The target is a DUF6894 domain-containing protein from an unclassified Bradyrhizobium.

Target sequence: MRFYFSQPGTPPDEEGVEFVDADAAVKEAAQTALLLARDQQDLTDPLTLTVSSDDGTIGTVTVKVSIARSPTR

Starting nanobody, numbered sequentially along the chain: EVQLVESGGRLVRTGGSLRLSCAASGFLGGIKIMGWFRQAPGKEREVVAAINIGDGRTWHADFVKGRFTISRDNAKNTVYLQMNSLKPEDTAVYYCAAQYPPFAVSSEGWYSYWGQGTQVTVSS

Predicted structure:
Amino acid sequence: MRFYFSQPGTPPDEEGVEFVDADAAVKEAAQTALLLARDQQDLTDPLTLTVSSDDGTIGTVTVKVSIARSPTR
Amino acid sequence: EVQLVESGGRLVRTGGSLRLSCAASGFLGGIKIMGWFRQAPGKEREVVAAINIGDGRTWHADFVKGRFTISRDNAKNTVYLQMNSLKPEDTAVYYCAAQYPPFAVSSEGWYSYWGQGTQVTVSS
């Protein structure tokens, strides 16, 4: 089954990729999102990937890092 | 961090051959695709060829099929572009690039790491 991935500000992937099912495609999107978020200049910016098929949107994956510094005495 | 260093670009005559190399170093975990892009003066950068480093699948742009071949030596973390039957329109700066996803090989927006580029000039 063919799936498509997109992120804001990047032209949609017109080629797509074959996965056995939607769960496999979403897992790949999640792994990719984690790696892309690691490389962001501001690590606290949220990163979202959208997974679609020919039948429409499957879902989204969002990575957001929140940093709460402990007080130092 | 991944660092990519291209080499091998030079002046060649029409019909000549050239092999470009791209050495990858640093933390390479998670990289699935390495590819070659080129940019001629006044033109948009375009994908030339790509390789999935896990399964060895290759992709070549139609304008280079039969003339260029991408390959990889996994032991050296190096990707090559063998360029045959060179034409003046192949004149460009050639860039090595790498991305995490195993998809979207032709979209430069998905490539996280880029080399400095190597100049290829094909004279008539």

All structures and binding effects here are computed, and would need experiments to confirm them.

Q: Ser106, in the binder's CDR3 loop, has no steady contact with the target. What does S106R do?

A: Predicted affinity is higher, and this design becomes the baseline. Arg106 forms a salt bridge with Glu15 in a target loop. The long, positively charged side chain probably reaches an acidic group that serine is too short to use.

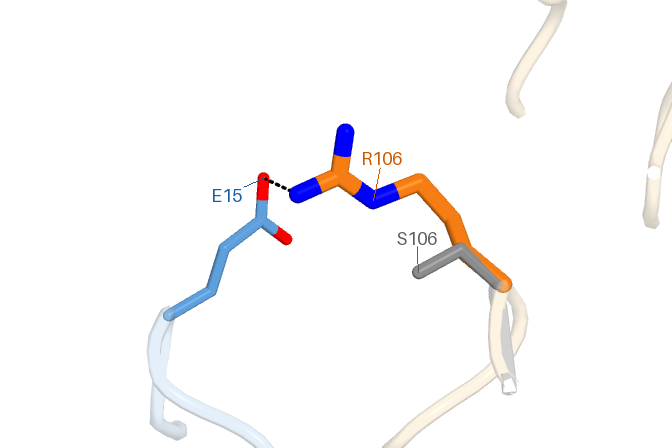
S106R beside target Glu15, with the old side chain in gray, the new one in orange and target residues in blue. Throughout, dashed lines are the polar contacts of just the one model drawn; the discussion ignores those that don't recur across predictions.

Q: The binder's Tyr100, in CDR3, lies against target Leu35 and Asp39 and hydrogen-bonds to Arg38 and Asp39. How does Y100N fare?

A: It is strongly disfavored by the calculation, so Tyr100 stays. The binder cannot be placed reliably, which leaves its new contacts unknown. Asparagine can form hydrogen bonds, but likely lacks the reach and broad surface that tyrosine offers this target helix.

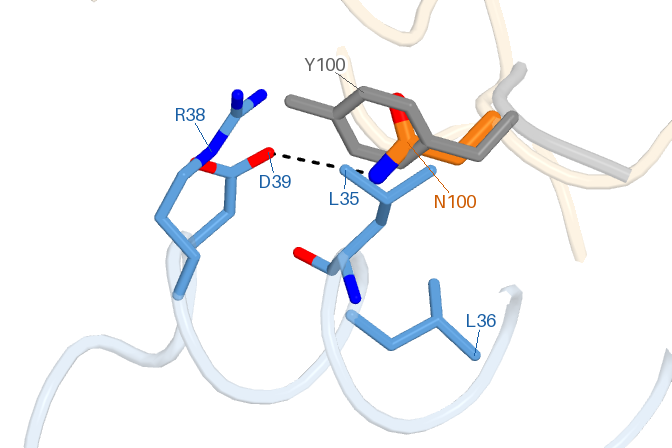
Y100N with target Leu35, Leu36, Arg38 and Asp39.

Q: Ala104 in CDR3 rests against target Asp13 and hydrogen-bonds to it through the binder's backbone. What happens with A104L?

A: The design comes out behind in the prediction, and alanine is kept. The backbone of Leu104 bonds to target Glu15 instead. Binder Phe103 and Val105 now meet target Asp13, and binder Ser107 meets target Pro11, but Phe103 leaves target Glu28 and the Arg106 salt bridge breaks. The extra bulk seems to shift how the loop sits.

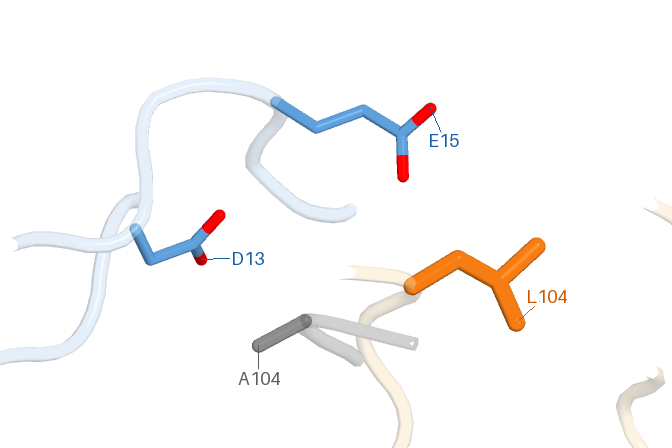
A104L with target Asp13 and Glu15.

Q: Phe103 in CDR3 touches target Phe5, Val17 and Glu28. How does F103W compare with the baseline?

A: It comes out ahead in the prediction and is carried forward with S106R. Trp103 keeps target Phe5 and Glu28, gives up Val17, and reaches Ala29 and Thr32. Its larger ring system probably fills more of the space between the target's strand and helix.

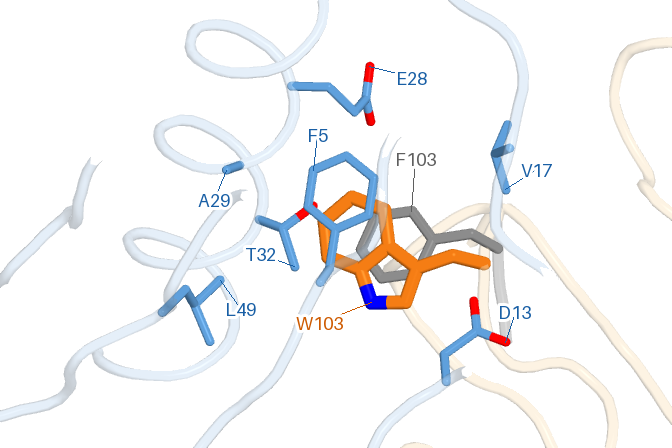
F103W among target Phe5, Val17, Glu28, Ala29, Thr32 and their neighbors.

Q: Trp110 in CDR3 lies across target Ser6, Gln7, Thr10 and Leu49. What is the effect of W110T?

A: Predicted affinity is lower, and the change is dropped. Thr110 only grazes target Thr10. Binder Trp103 trades target Glu28 for Leu49, while binder Tyr100 no longer presses against target Asp39. Threonine appears too small to cover the surface that tryptophan spans.

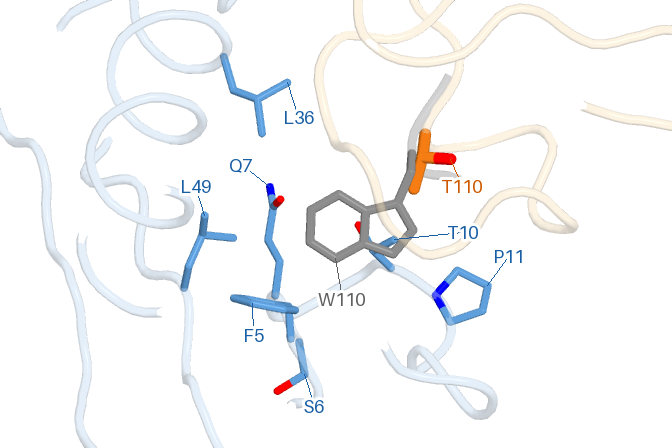
W110T with target residues including Ser6, Gln7, Thr10 and Leu49.

Q: Pro102 in CDR3 sits against target Glu28. What follows from P102L?

A: The calculation favors it, so the baseline now holds S106R, F103W and P102L. Leu102 still touches Glu28, while binder Trp103 exchanges that residue for target Leu49. Removing proline's backbone constraint may let the neighboring tryptophan settle into a more hydrophobic spot, though the contacts alone do not establish this.

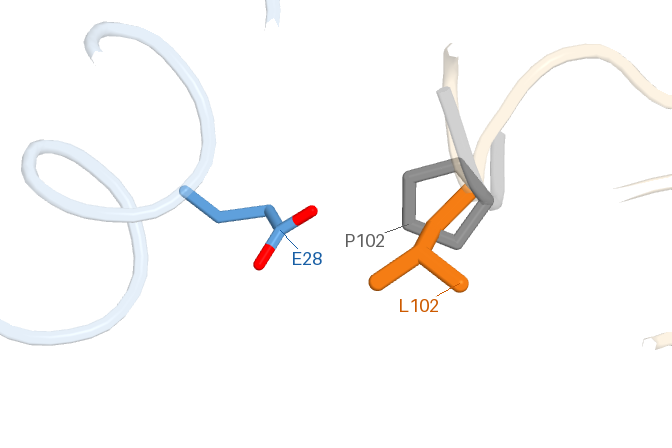
P102L beside target Glu28.

Q: Ser107 in CDR3 makes only glancing contact with target Pro11. How does S107P turn out?

A: It falls far behind in the prediction, and serine remains. No dependable binding arrangement emerges. Losing so light a contact hardly explains the result; more likely, proline's rigid backbone and missing amide hydrogen disturb the loop's shape.

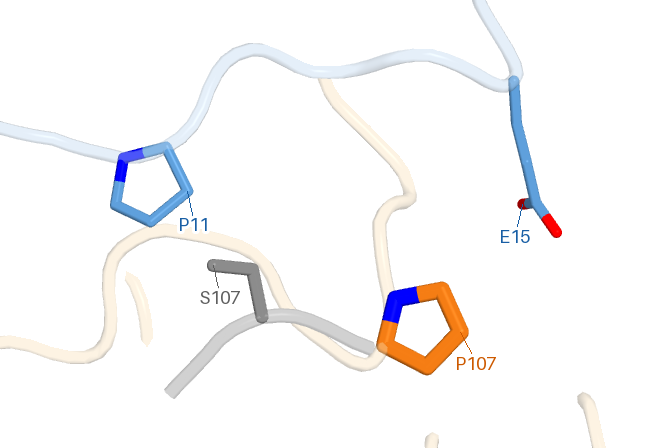
S107P laid onto the earlier design's pose, near target Pro11 and Glu15.

Q: In the baseline, binder Trp103 contacts target Phe5, Asp13, Ala29, Thr32 and Leu49. What does W103N do?

A: Predicted affinity is much lower, and the baseline stands. The modelled complex is too uncertain to read contacts from. A small polar amide is presumably a poor substitute for a broad ring against the nonpolar side chains of target Phe5, Ala29 and Leu49.

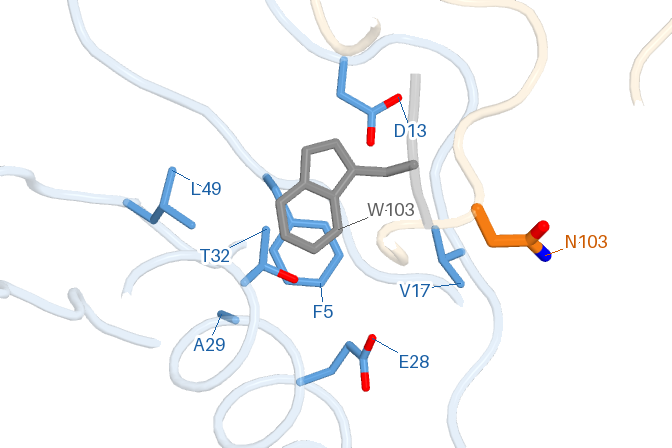
W103N with target residues including Phe5, Asp13, Ala29, Thr32 and Leu49.

Q: W103I puts a branched, nonpolar side chain in place of the same tryptophan, which spans target Phe5, Thr32 and Leu49. How does it fare?

A: The calculation strongly disfavors it, and it is set aside. Again the binder has no trustworthy placement. Hydrophobicity alone seems insufficient, since isoleucine has neither the reach nor the flat face of an aromatic ring.

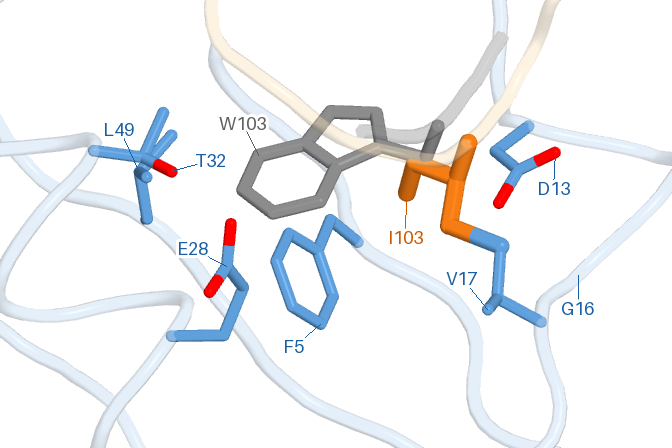
W103I with target residues including Phe5, Val17, Thr32 and Leu49.

Q: The target patch under binder Trp103 includes acidic Asp13 alongside Phe5 and Leu49. What happens with W103R?

A: This design comes out far behind in the prediction, so Trp103 stays. Its position on the target is unresolved. Arginine has length and a charge complementary to aspartate, but burying that charge in a largely nonpolar patch probably costs more than any pairing returns.

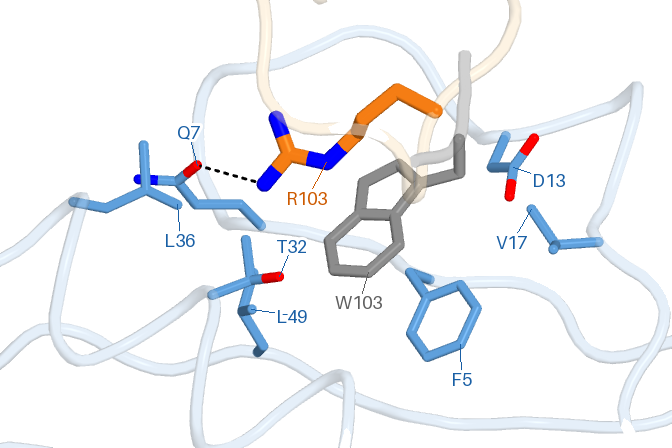
W103R with target residues including Phe5, Asp13, Thr32 and Leu49.

Q: Binder Ala104 still rests on target Asp13, now with Leu102 and Trp103 preceding it in the loop. What does A104L do in this setting?

A: Predicted affinity is much lower, and alanine is retained. Leu104 only brushes target Asp13 and Glu15. Binder Pro101 gains target Leu36 and binder Leu102 gains target Val17, yet these additions do not compensate. Leucine's showing in both settings suggests that there is little room here.

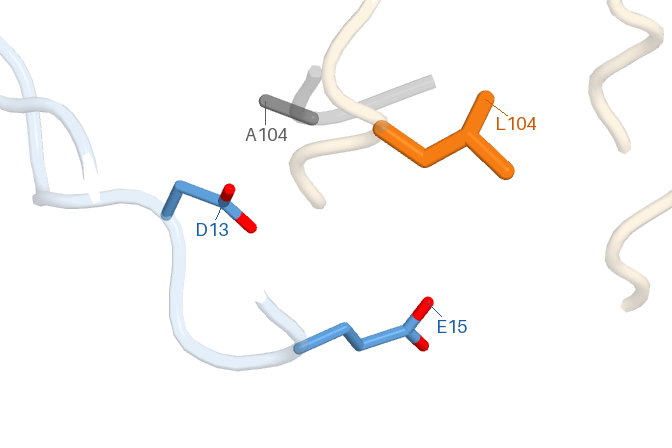
A104L near target Asp13 and Glu15.

Q: W103F restores the starting residue where binder Trp103 touches target Phe5, Asp13, Ala29, Thr32 and Leu49. How does it compare now that the binder has Leu102?

A: It is disfavored by the calculation, though less severely than the other replacements here, and tryptophan is kept. Phe103 contacts target Phe5, Val17, Glu28 and Thr32. Binder Tyr100 adds target Leu36, and the Leu102 backbone hydrogen-bonds to target Glu28. Taken together, the variants suggest that an aromatic ring matters most at this position, and that the larger one fits better.

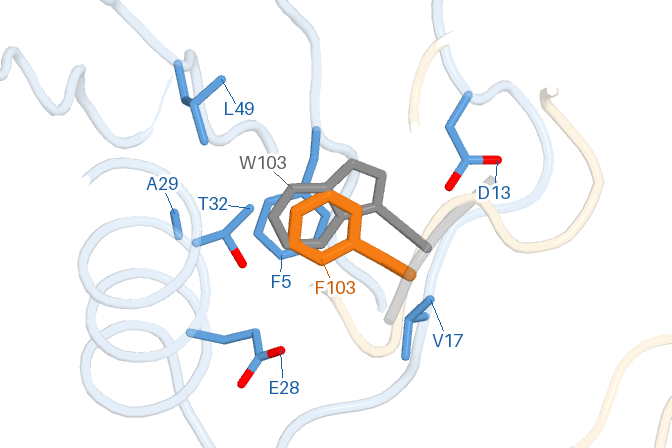
W103F among target Phe5, Val17, Glu28, Thr32, Leu49 and their neighbors.

Q: Gly30, in the binder's CDR1 loop, lightly touches target Leu35. What is the effect of G30R?

A: The design comes out behind in the prediction, so glycine remains. Arg30 lies against Leu35 and binder Trp110 reaches target Leu36, but binder Tyr100 loses its packing against target Asp39. Arginine may be penalized for bringing a charge to a hydrophobic residue without forming a salt bridge, or the loop may need glycine's flexibility.

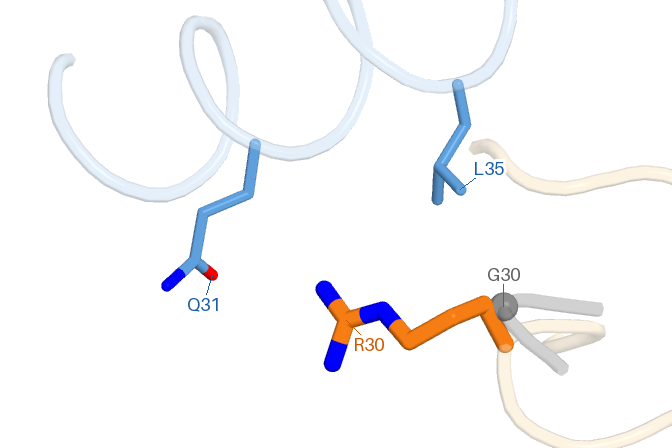
G30R with target Gln31 and Leu35.

Q: Binder Tyr100 still leans on target Leu35 and Asp39, with hydrogen bonds to Arg38 and Asp39. How does Y100N fare on the present baseline?

A: Predicted affinity is far lower, and the change is rejected. Asn100 touches Leu35 but makes neither hydrogen bond, while the backbone of binder Ala104 gains one to target Asp13. This supports the idea that tyrosine's length lets it cover the leucine and reach the charged residues at once.

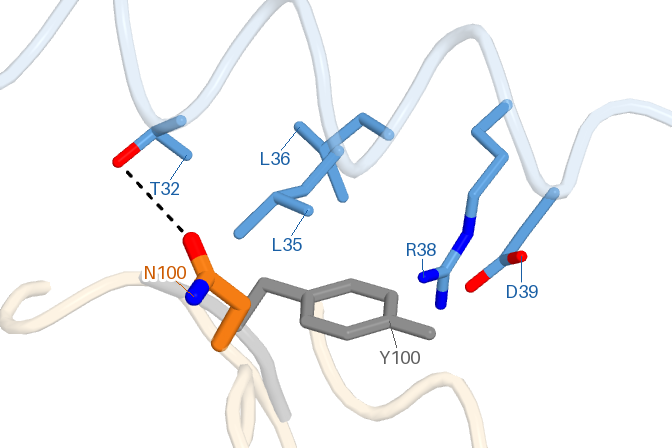
Y100N with target Thr32, Leu35, Leu36, Arg38 and Asp39.

Q: Gly109 in CDR3 just skims target Thr10. What follows from G109L?

A: The design is about level in the prediction, and the baseline keeps glycine. Leu109 makes similarly faint contact with Thr10. Binder Trp110 trades Thr10 for target Leu36, and the backbone of binder Ala104 bonds to target Asp13. The added side chain probably stays at the rim of the interface, where it contributes little.

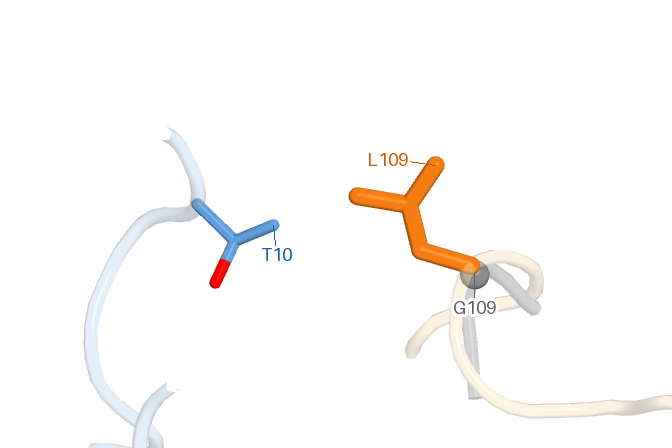
G109L beside target Thr10.

Q: Binder Ala104 sits against the acidic target residue Asp13. What happens with A104K?

A: It is strongly disfavored by the calculation, and alanine stays. Lys104 touches Asp13 without forming a salt bridge, and hydrogen-bonds to the backbone of target Pro11. Meanwhile, binder Tyr100 loses packing against target Asp39, and binder Trp110 against target Ser6 and Thr10. As with leucine, a larger side chain seems to unsettle the loop's fit.

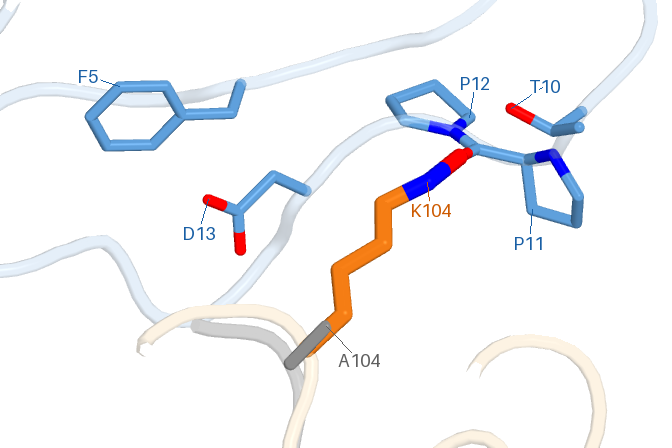
A104K with target Phe5, Thr10, Pro11, Pro12 and Asp13.

The best design overall combines P102L, F103W and S106R. Its predicted affinity is much higher than that of the starting nanobody, and its interface is modelled with moderate confidence.

Final sequence: EVQLVESGGRLVRTGGSLRLSCAASGFLGGIKIMGWFRQAPGKEREVVAAINIGDGRTWHADFVKGRFTISRDNAKNTVYLQMNSLKPEDTAVYYCAAQYPLWAVRSEGWYSYWGQGTQVTVSS

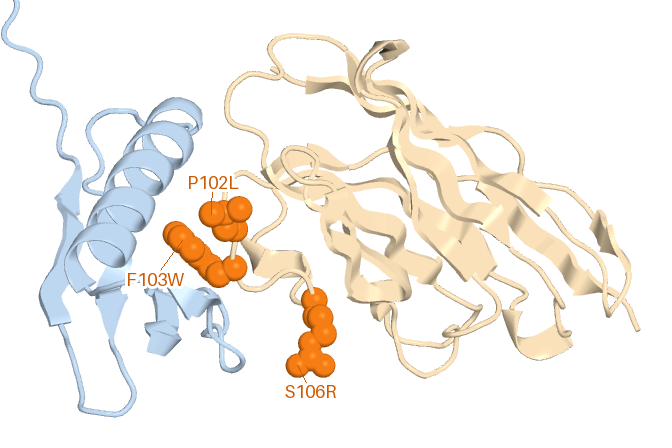
The whole final complex, with the target in pale blue, the binder in pale orange and the side chains changed by P102L, F103W and S106R as orange spheres.

Against this target, the predictions favor an interface carried by aromatic side chains in the binder's CDR3. Tyr100 joins packing with hydrogen bonds along the target helix at Leu35, Arg38 and Asp39. Position 103 does best with tryptophan, covering the patch around target Phe5, Ala29, Thr32 and Leu49. Trp110 supplies a broad surface against target Ser6, Gln7, Thr10 and Leu49.

Around these, the predictions favor leucine over proline at binder position 102, a small residue such as alanine at 104, and arginine at 106 to pair with target Glu15. The final model also has binder Lys32 paired with target Glu28, binder Pro101 against target Thr32, and binder Tyr113 hydrogen-bonded to target Asp39, although no design tests these positions.

The calculations argue against shrinking binder residues 100 or 110, a nonaromatic residue at 103, bulk at 104, proline at 107 and arginine at 30. Among the changes tried, added positive charge is favored only where it forms a salt bridge in the model, so a nearby acidic residue is not reason enough to introduce it.